A glutamate on an exposed strand sat at the center of this site, hydrogen bonded to both backbone and side-chain-bearing positions along the nanobody's CDR2. It belonged to a ribosome hibernation promoting factor from Planctomycetota. All the structures and outcomes here were computed by a prediction model, and none was measured at the bench.

Target: MTPSGALSVQVSIAVRHGHLSEASQEKLKEKVEKIGRYFDRLMSIEVVVELKNEHIPEVEIMVSAEHKHDFVAHDKADKLFASVDSAVQKIEQQLRKYKEKLQKRHRKAEQRRQDHAEDLPIEG

Starting nanobody: QVQLQESGGGLVQAGGSLRLSCAASGSIFSIPRMGWYRQAPGKQRELLASISYLGSTNYADSVKDRFTISRDNAKNTVYLQINSLKPEDTAVYYCNSLVSYDGDDLENYWGQGTQVTVSS

Structure prediction before any mutation:
Amino acid sequence: MTPSGALSVQVSIAVRHGHLSEASQEKLKEKVEKIGRYFDRLMSIEVVVELKNEHIPEVEIMVSAEHKHDFVAHDKADKLFASVDSAVQKIEQQLRKYKEKLQKRHRKAEQRRQDHAEDLPIEG
Amino acid sequence: QVQLQESGGGLVQAGGSLRLSCAASGSIFSIPRMGWYRQAPGKQRELLASISYLGSTNYADSVKDRFTISRDNAKNTVYLQINSLKPEDTAVYYCNSLVSYDGDDLENYWGQGTQVTVSS
């Protein structure tokens, strides 16, 4: 029994080659937690912030859902939260497409076997 | 379309080392995750290591003391340094990449494999 994604999803943030203030970390967490409100079967969200070039912060968001379905986005911009917003938008687009696949698969599952192949997981 | 090309395999004596490389080419927007698998005759393909675009790694317990994954994002290339090789490491080693064509869709691509043979 899985709790609602927005209330129970595990979020972790790693910052590399730099530092984020507590306020920035909280703002980042709030933005990525909203991803769970769009799709209620999420298990975890991992965020990596790369600050090696402080003028071009990079953000990677890795979202794990039930049954080893993973969603990954990376982006960079001249401001951290522009990079975050862009990466979040990419994750949301991937989730919308996945939900559309589930709806098509539901119709076919009543009359056919499903494909047996699995995609490469993000985590081994 | 995307193609993965493995290289660096071959015959090596036990205790030796090899460095495997895999270059991705084609119409690529990003490669959020790359990884290495192997398959020995009569066995299932097993994940050895994976690495994300920003360098987060995951290793199978059986190899994490001897294998090191890395990537060069400018070249879209993933590497696997395999050290202290044993005869039981003999297998075909496969590169896998999770590729984004346009930022939205993710597809898995596989290389053809490179043979690693460890003699005792």
């Amino acid at each position: 029994m899985t709790p609602s994604g927005a209330l129970s999803v595990q979020v972790s943030i790693a910052v590399r080659h730099g530092h984020l203030s507590e306020a920035s970390q909280e703002k980042l967490k709030e933005k990525v937690e909203k991803i769970g409100r769009y799709f209620d079967r999420l298990m975890s969200i991992e965020v990596v912030v790369e600050l090696k070039n402080e003028h071009i912060p990079e953000v990677e968001i890795m979202v794990s859902a039930e049954h080893k379905h993973d969603f990954v986005a990376h982006d960079k911009a001249d401001k951290l939260f522009a990079s975050v917003d862009s990466a979040v938008q990419k994750i949301e687009q991937q989730l919308r497409k996945y939900k559309e696949k589930l709806q098509k698969r539901h119709r076919k599952a009543e009359q056919r076997r499903q494909d047996h192949a699995e995609d490469l997981p993000i985590e081994g | 379309q995307v193609q993965l090309q493995e290289s660096g395999g071959g015959l090596v004596q036990a205790g030796g080392s090899l460095r495997l490389s895999c270059a991705a080419s084609g119409s690529i927007f990003s490669i959020p995750r790359m990884g290495w698998y192997r398959q020995a005759p009569g066995k299932q393909r097993e994940l050895l290591a994976s690495i994300s675009y920003l360098g987060s790694t995951n290793y199978a317990d059986s190899v994490k003391d001897r294998f090191t994954i890395s990537r060069d994002n400018a070249k879209n290339t993933v590497y696997l340094q395999i050290n202290s090789l044993k005869p039981e490491d003999t297998a075909v080693y496969y590169c896998n990449s999770l590729v984004s064509y346009d930022g939205d869709d993710l597809e898995n691509y596989w290389g053809q494999g490179t043979q690693v043979t460890v003699s005792s």

Numbering runs sequentially along each chain and follows no antibody scheme. That glutamate was target E60. It made a hydrogen bond with binder S52 and backbone hydrogen bonds with binder Y53 and L54. Y53 also rested on target H74, while L54 lay among target V48, E50, E58, E60 and H74 and made a backbone hydrogen bond to R16. In CDR1, P32 touched target V72 and R33 touched target I122. CDR3 reached a helix of the target, pairing D105 with its K97 and setting L106 against its Q94. Each variant was built on the best design so far, the incumbent, and compared with it.

The first variant combined Y to N at position 53 with N to V at position 108, and predicted binding worsened. The model could not place it reliably on the target. Asparagine offers much less surface to target H74 than a tyrosine ring, which may have mattered. Binder N108, in CDR3, had no stable contact to lose, but its mutation could not be cleared of blame.

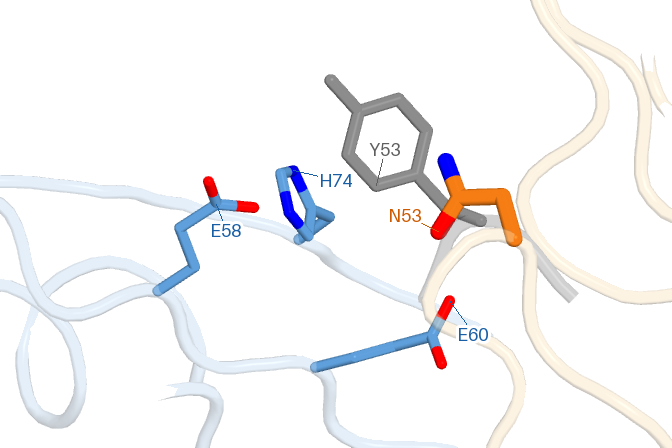
Y to N at position 53 near target E58, E60 and H74, with the old side chain gray, the new one orange and target residues blue. Throughout, dashed lines are the polar contacts of just the one model drawn; a bond that most other predictions lack is treated as absent in the text.

For S to W at position 56 with N to L at position 108, the computed effect on binding was unfavorable. Binder S56, in CDR2, had only grazed target R16, V48 and M62, and the variant had no trustworthy pose. An indole may have been too bulky so close to the sheet, although position 108 had changed too.

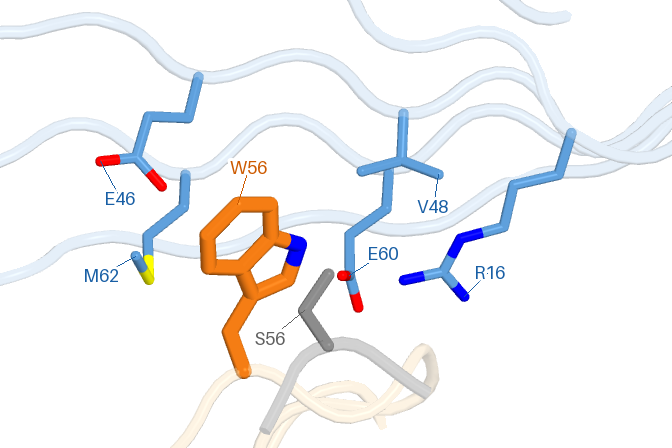
S to W at position 56 among target R16, E46, V48, E60 and M62.

With S to Q at position 56 in place, the target was predicted to be engaged about as well as by the incumbent. The longer, flexible side chain settled against target V48, and binder L106 picked up target F71 and V72. However, binder L54 lost its backbone hydrogen bond to E60. The gains and the loss may have canceled, and the mutation was not kept.

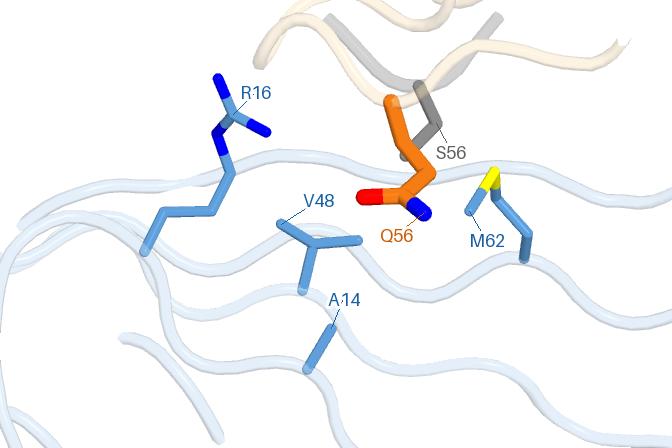
S to Q at position 56 beside target R16, V48 and M62.

The variant carrying Y to Q at position 53 and G to S at position 103 was a worse predicted binder than the incumbent. No dependable binding mode emerged. A polar amide had again replaced the ring lying on target H74. Binder G103 had only brushed target K90, but glycine allows backbone angles that serine disfavors, so an altered CDR3 was another possible cause.

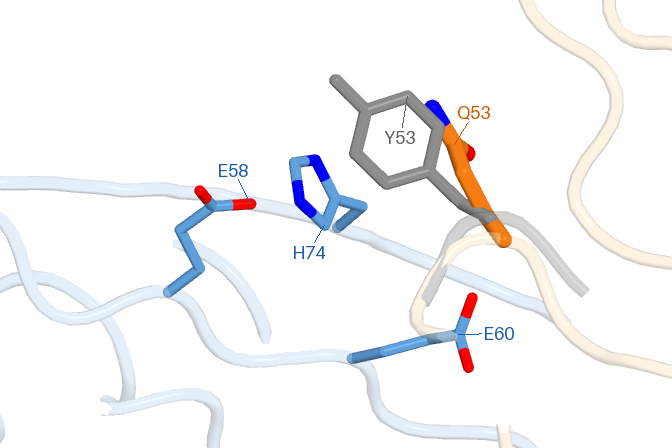
Y to Q at position 53 with target E58, E60 and H74.

L to R at position 54, on its own, was a predicted regression. The model lost confidence in the complex. Arginine might look attractive near target E50, E58 and E60, but leucine had fitted against their side chains along with V48 and H74. The likely lesson was that this spot valued a compact nonpolar shape over a complementary charge.

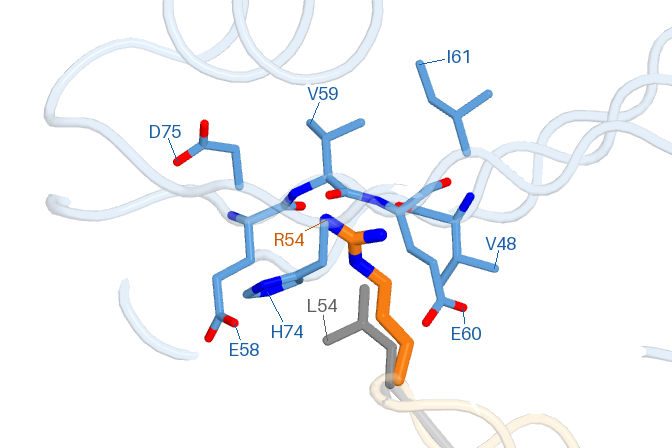
L to R at position 54, overlaid on the earlier design's pose, with target V48, E58, E60 and H74.

Next came R to T at position 33 with N to H at position 96, and modelled binding weakened. Binder R33 had leaned on target I122, while N96, at the base of CDR3, had no persistent contact. With no reliable pose for the variant, the contacts did not reveal which mutation was responsible.

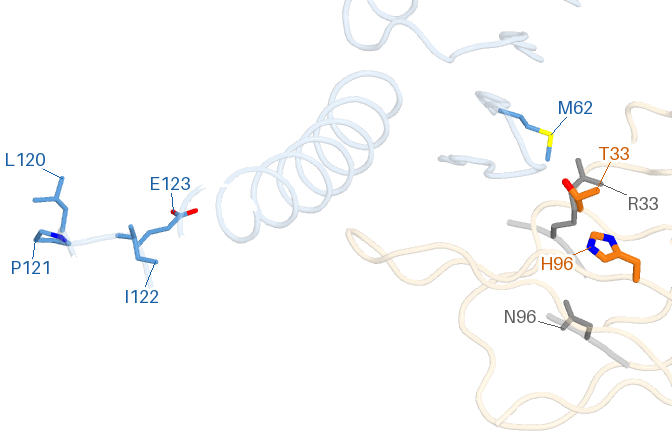
R to T at position 33 and N to H at position 96, with target M62, L120, P121 and I122.

The predicted effect of R to L at position 33 plus L to Y at position 54 was unfavorable. This variant could not be docked convincingly either. Tyrosine is longer and flatter than leucine and may not have fitted between target V48 and H74. The simultaneous change to the residue touching target I122 left that uncertain.

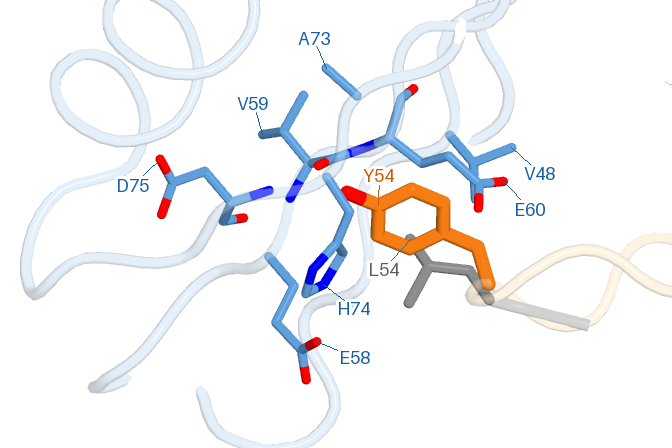
L to Y at position 54, superimposed on the earlier design's pose, with target V48, E58, E60 and H74.

With Y to N at position 53 and N to Q at position 58, the target was expected to be held less well than by the incumbent. The pose was again unresolved. Binder N58 had made no lasting contact, and glutamine is a conservative replacement. Suspicion therefore fell on the smaller, polar residue facing target H74, though it was never tested alone.

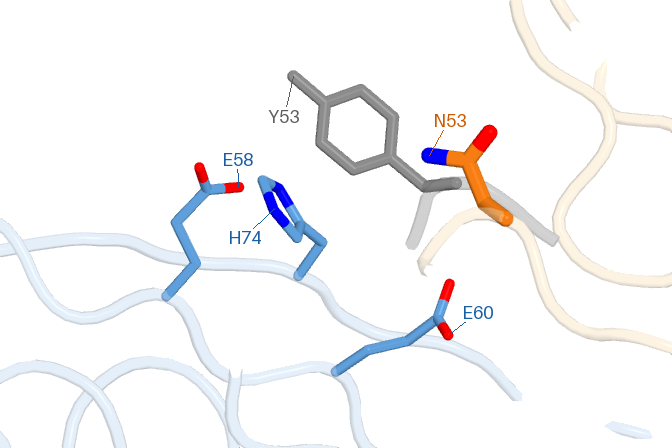
Y to N at position 53 alongside target E58, E60 and H74.

Pairing L to I at position 54 with L to Y at position 98 gave a poorer predicted binder. The model found no placement it trusted. Isoleucine is as hydrophobic as leucine but branches closer to the backbone, which could have disturbed the hydrogen bonds to target R16 and E60. Alternatively, tyrosine may have crowded the area where binder L98, in CDR3, had skimmed target V72.

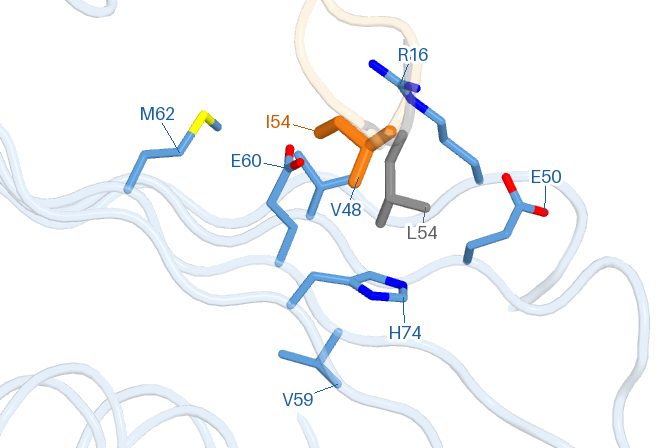
L to I at position 54, placed on the earlier design's pose, with target R16, V48, E50, E60 and H74.

L to V at position 98 with N to I at position 108 was a computed step back. The original residues had offered just a faint touch on target V72, from L98, so contacts did not explain why the pose became uncertain. Both positions flank the CDR3 loop and might have helped set its shape. The starting design remained the incumbent.

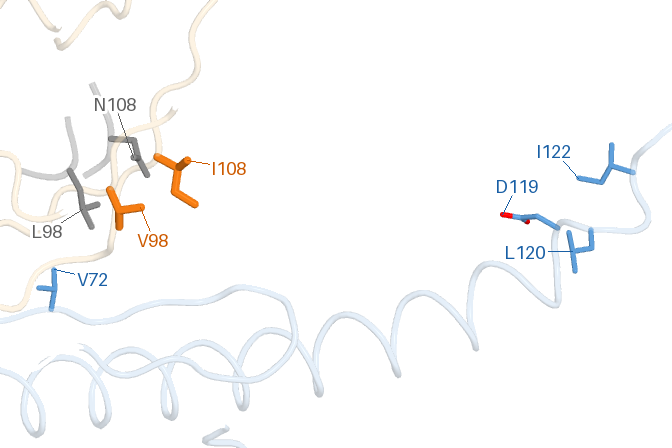
L to V at position 98 and N to I at position 108, with target V72, D119, L120 and I122.

When S to E at position 30 was combined with R to V at position 33, predicted binding improved. Binder S30 had lacked a stable partner, whereas E30 formed a salt bridge with target K90. V33 gave up the arginine's contact with target I122 and sat against V72, a natural match of small nonpolar side chains. Either could have helped, and both were carried forward in the new incumbent.

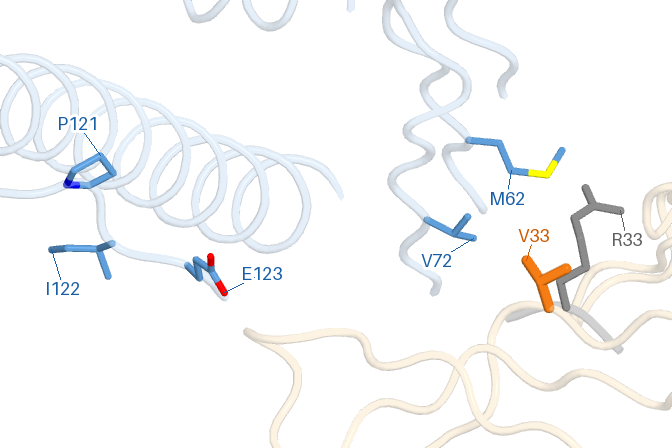
R to V at position 33 with target M62, V72 and I122.

For D to Y at position 104, the modelled effect on binding was favorable. In the incumbent, binder D104 had lain against target K97 and formed a salt bridge with it. Tyrosine instead spread along the helix over target Q89, K90 and Q93. Binder E30 also switched partners, losing K90 and hydrogen bonding to target H74. Lysine and glutamine have methylene stretches that a ring can cover, and this packing was apparently worth more than the lost charge pairs. Y104 was kept.

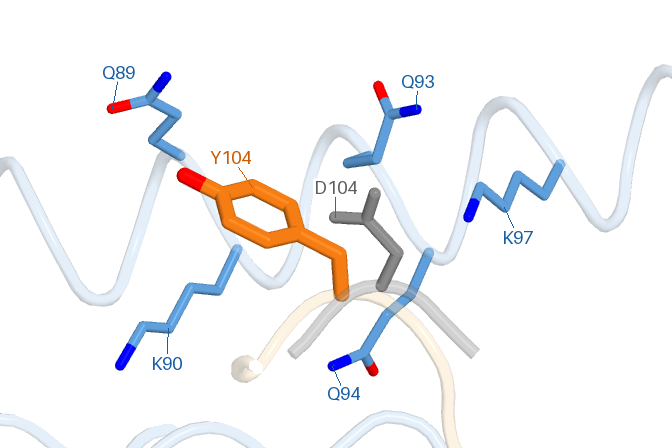
D to Y at position 104 with target Q89, K90, Q93, Q94 and K97.

With L to H at position 98 and D to Y at position 102, predicted engagement fell below the incumbent's. Binder L98 had by then been resting on target D70, and D102 had lightly touched target K90. Neither replacement held a contact. Binder E30 regained its salt bridge with K90 and binder N58 reached target K68, but these evidently did not compensate. Both mutations were dropped.

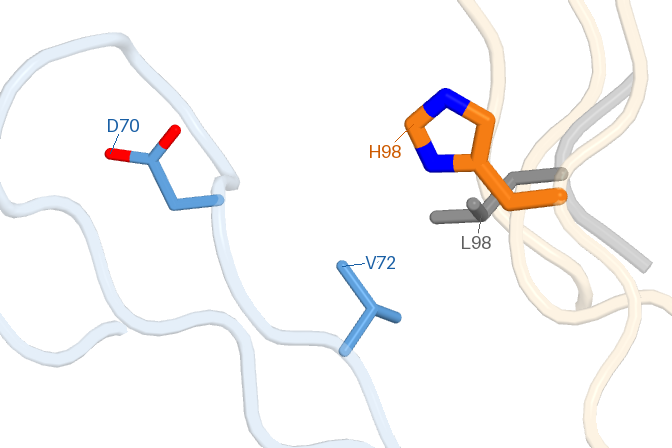
L to H at position 98 near target D70 and V72.

The variant with P to L at position 32 and S to V at position 56 was a better predicted binder than the incumbent. L32 kept the proline's contact with target V72, and binder L98 now packed there as well. V56 stayed against target M62, giving up a hydrogen bond that serine had been making to target R16. Better nonpolar coverage of V72 and M62 was a plausible explanation, though the credit could not be divided. This became the incumbent.

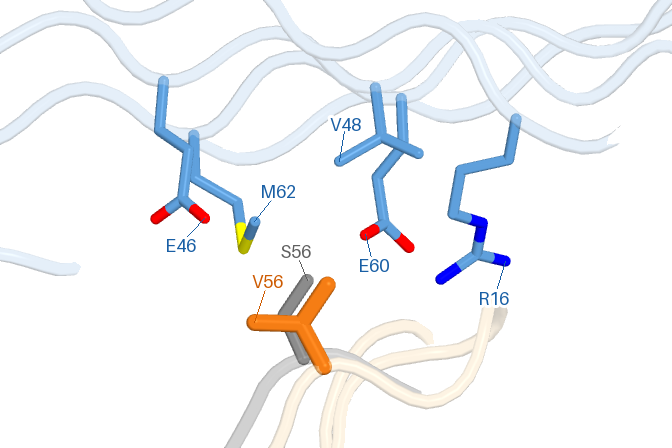
S to V at position 56 with target R16, V48 and M62.

V to R at position 33 brought no real change in predicted binding. The restored arginine traded valine's packing on target V72 for a salt bridge with D70, in a target loop. The two interactions seemed interchangeable in this background, hinting that the earlier gain had owed more to E30 than to V33. The incumbent kept its valine.

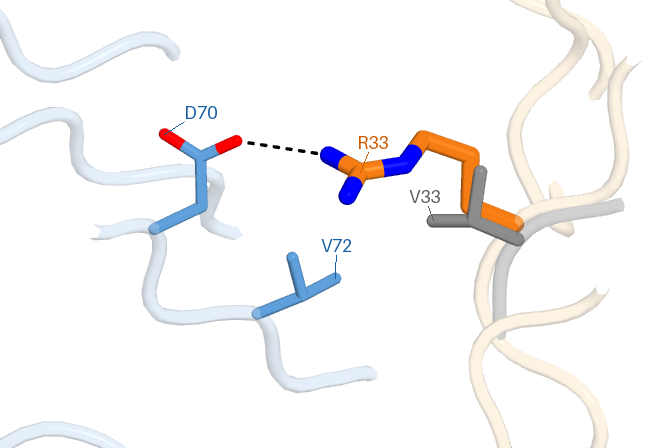
V to R at position 33 beside target D70 and V72.

With Y to L at position 53, computed binding held. Leucine preserved both the backbone hydrogen bond to target E60 and the packing on H74, although binder E30 no longer packed against that histidine. An aromatic ring thus appeared dispensable here if a sizable nonpolar side chain took its place. The incumbent retained Y53.

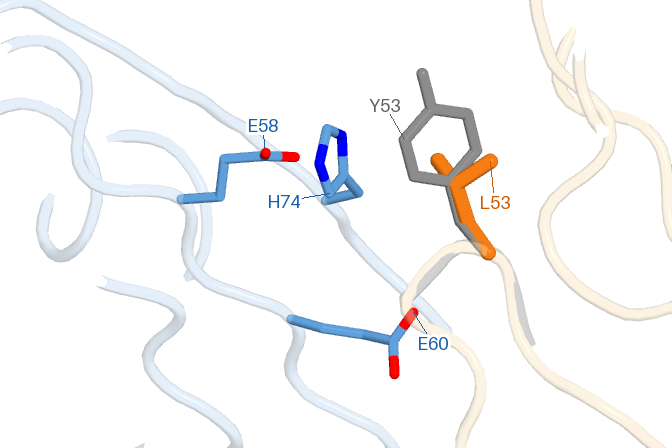
Y to L at position 53 with target E58, E60 and H74.

The best design overall carried E30, L32, V33, V56 and Y104. It was predicted to bind far better than the starting nanobody, and its interface was modelled with confidence.

Final sequence: QVQLQESGGGLVQAGGSLRLSCAASGSIFEILVMGWYRQAPGKQRELLASISYLGVTNYADSVKDRFTISRDNAKNTVYLQINSLKPEDTAVYYCNSLVSYDGYDLENYWGQGTQVTVSS

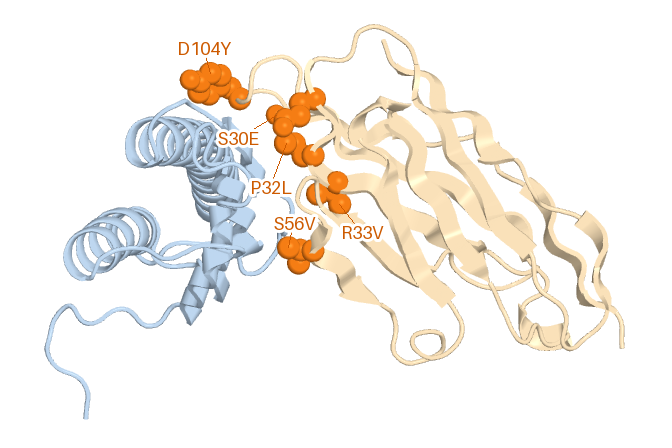
The whole final complex, with the target pale blue, the binder pale orange and side chains that differ from the start as orange spheres.

For this target, the predictions favored a CDR2 anchored on the sheet, with binder S52 and the backbone at positions 53 and 54 hydrogen bonded to target E60. They favored leucine at position 54, tyrosine or leucine at 53 over target H74, and a modest side chain such as valine at 56 against target M62. Around target V72, the preferred design had leucines at binder positions 32 and 98, while 33 accepted either valine or an arginine reaching target D70. Glutamate at binder position 30 found a partner in target H74 or K90. On the helix, the predictions favored binder Y104 over target K90 and Q93, with D105 paired to target K97, and the G103 backbone and L106 meeting target Q94.

The clearest thing to avoid was arginine at binder position 54. The predictions also went against tyrosine or isoleucine there, amides at 53, tryptophan at 56, replacements of L98 and aliphatic residues at 108, but those warnings were softer because each came paired with another mutation.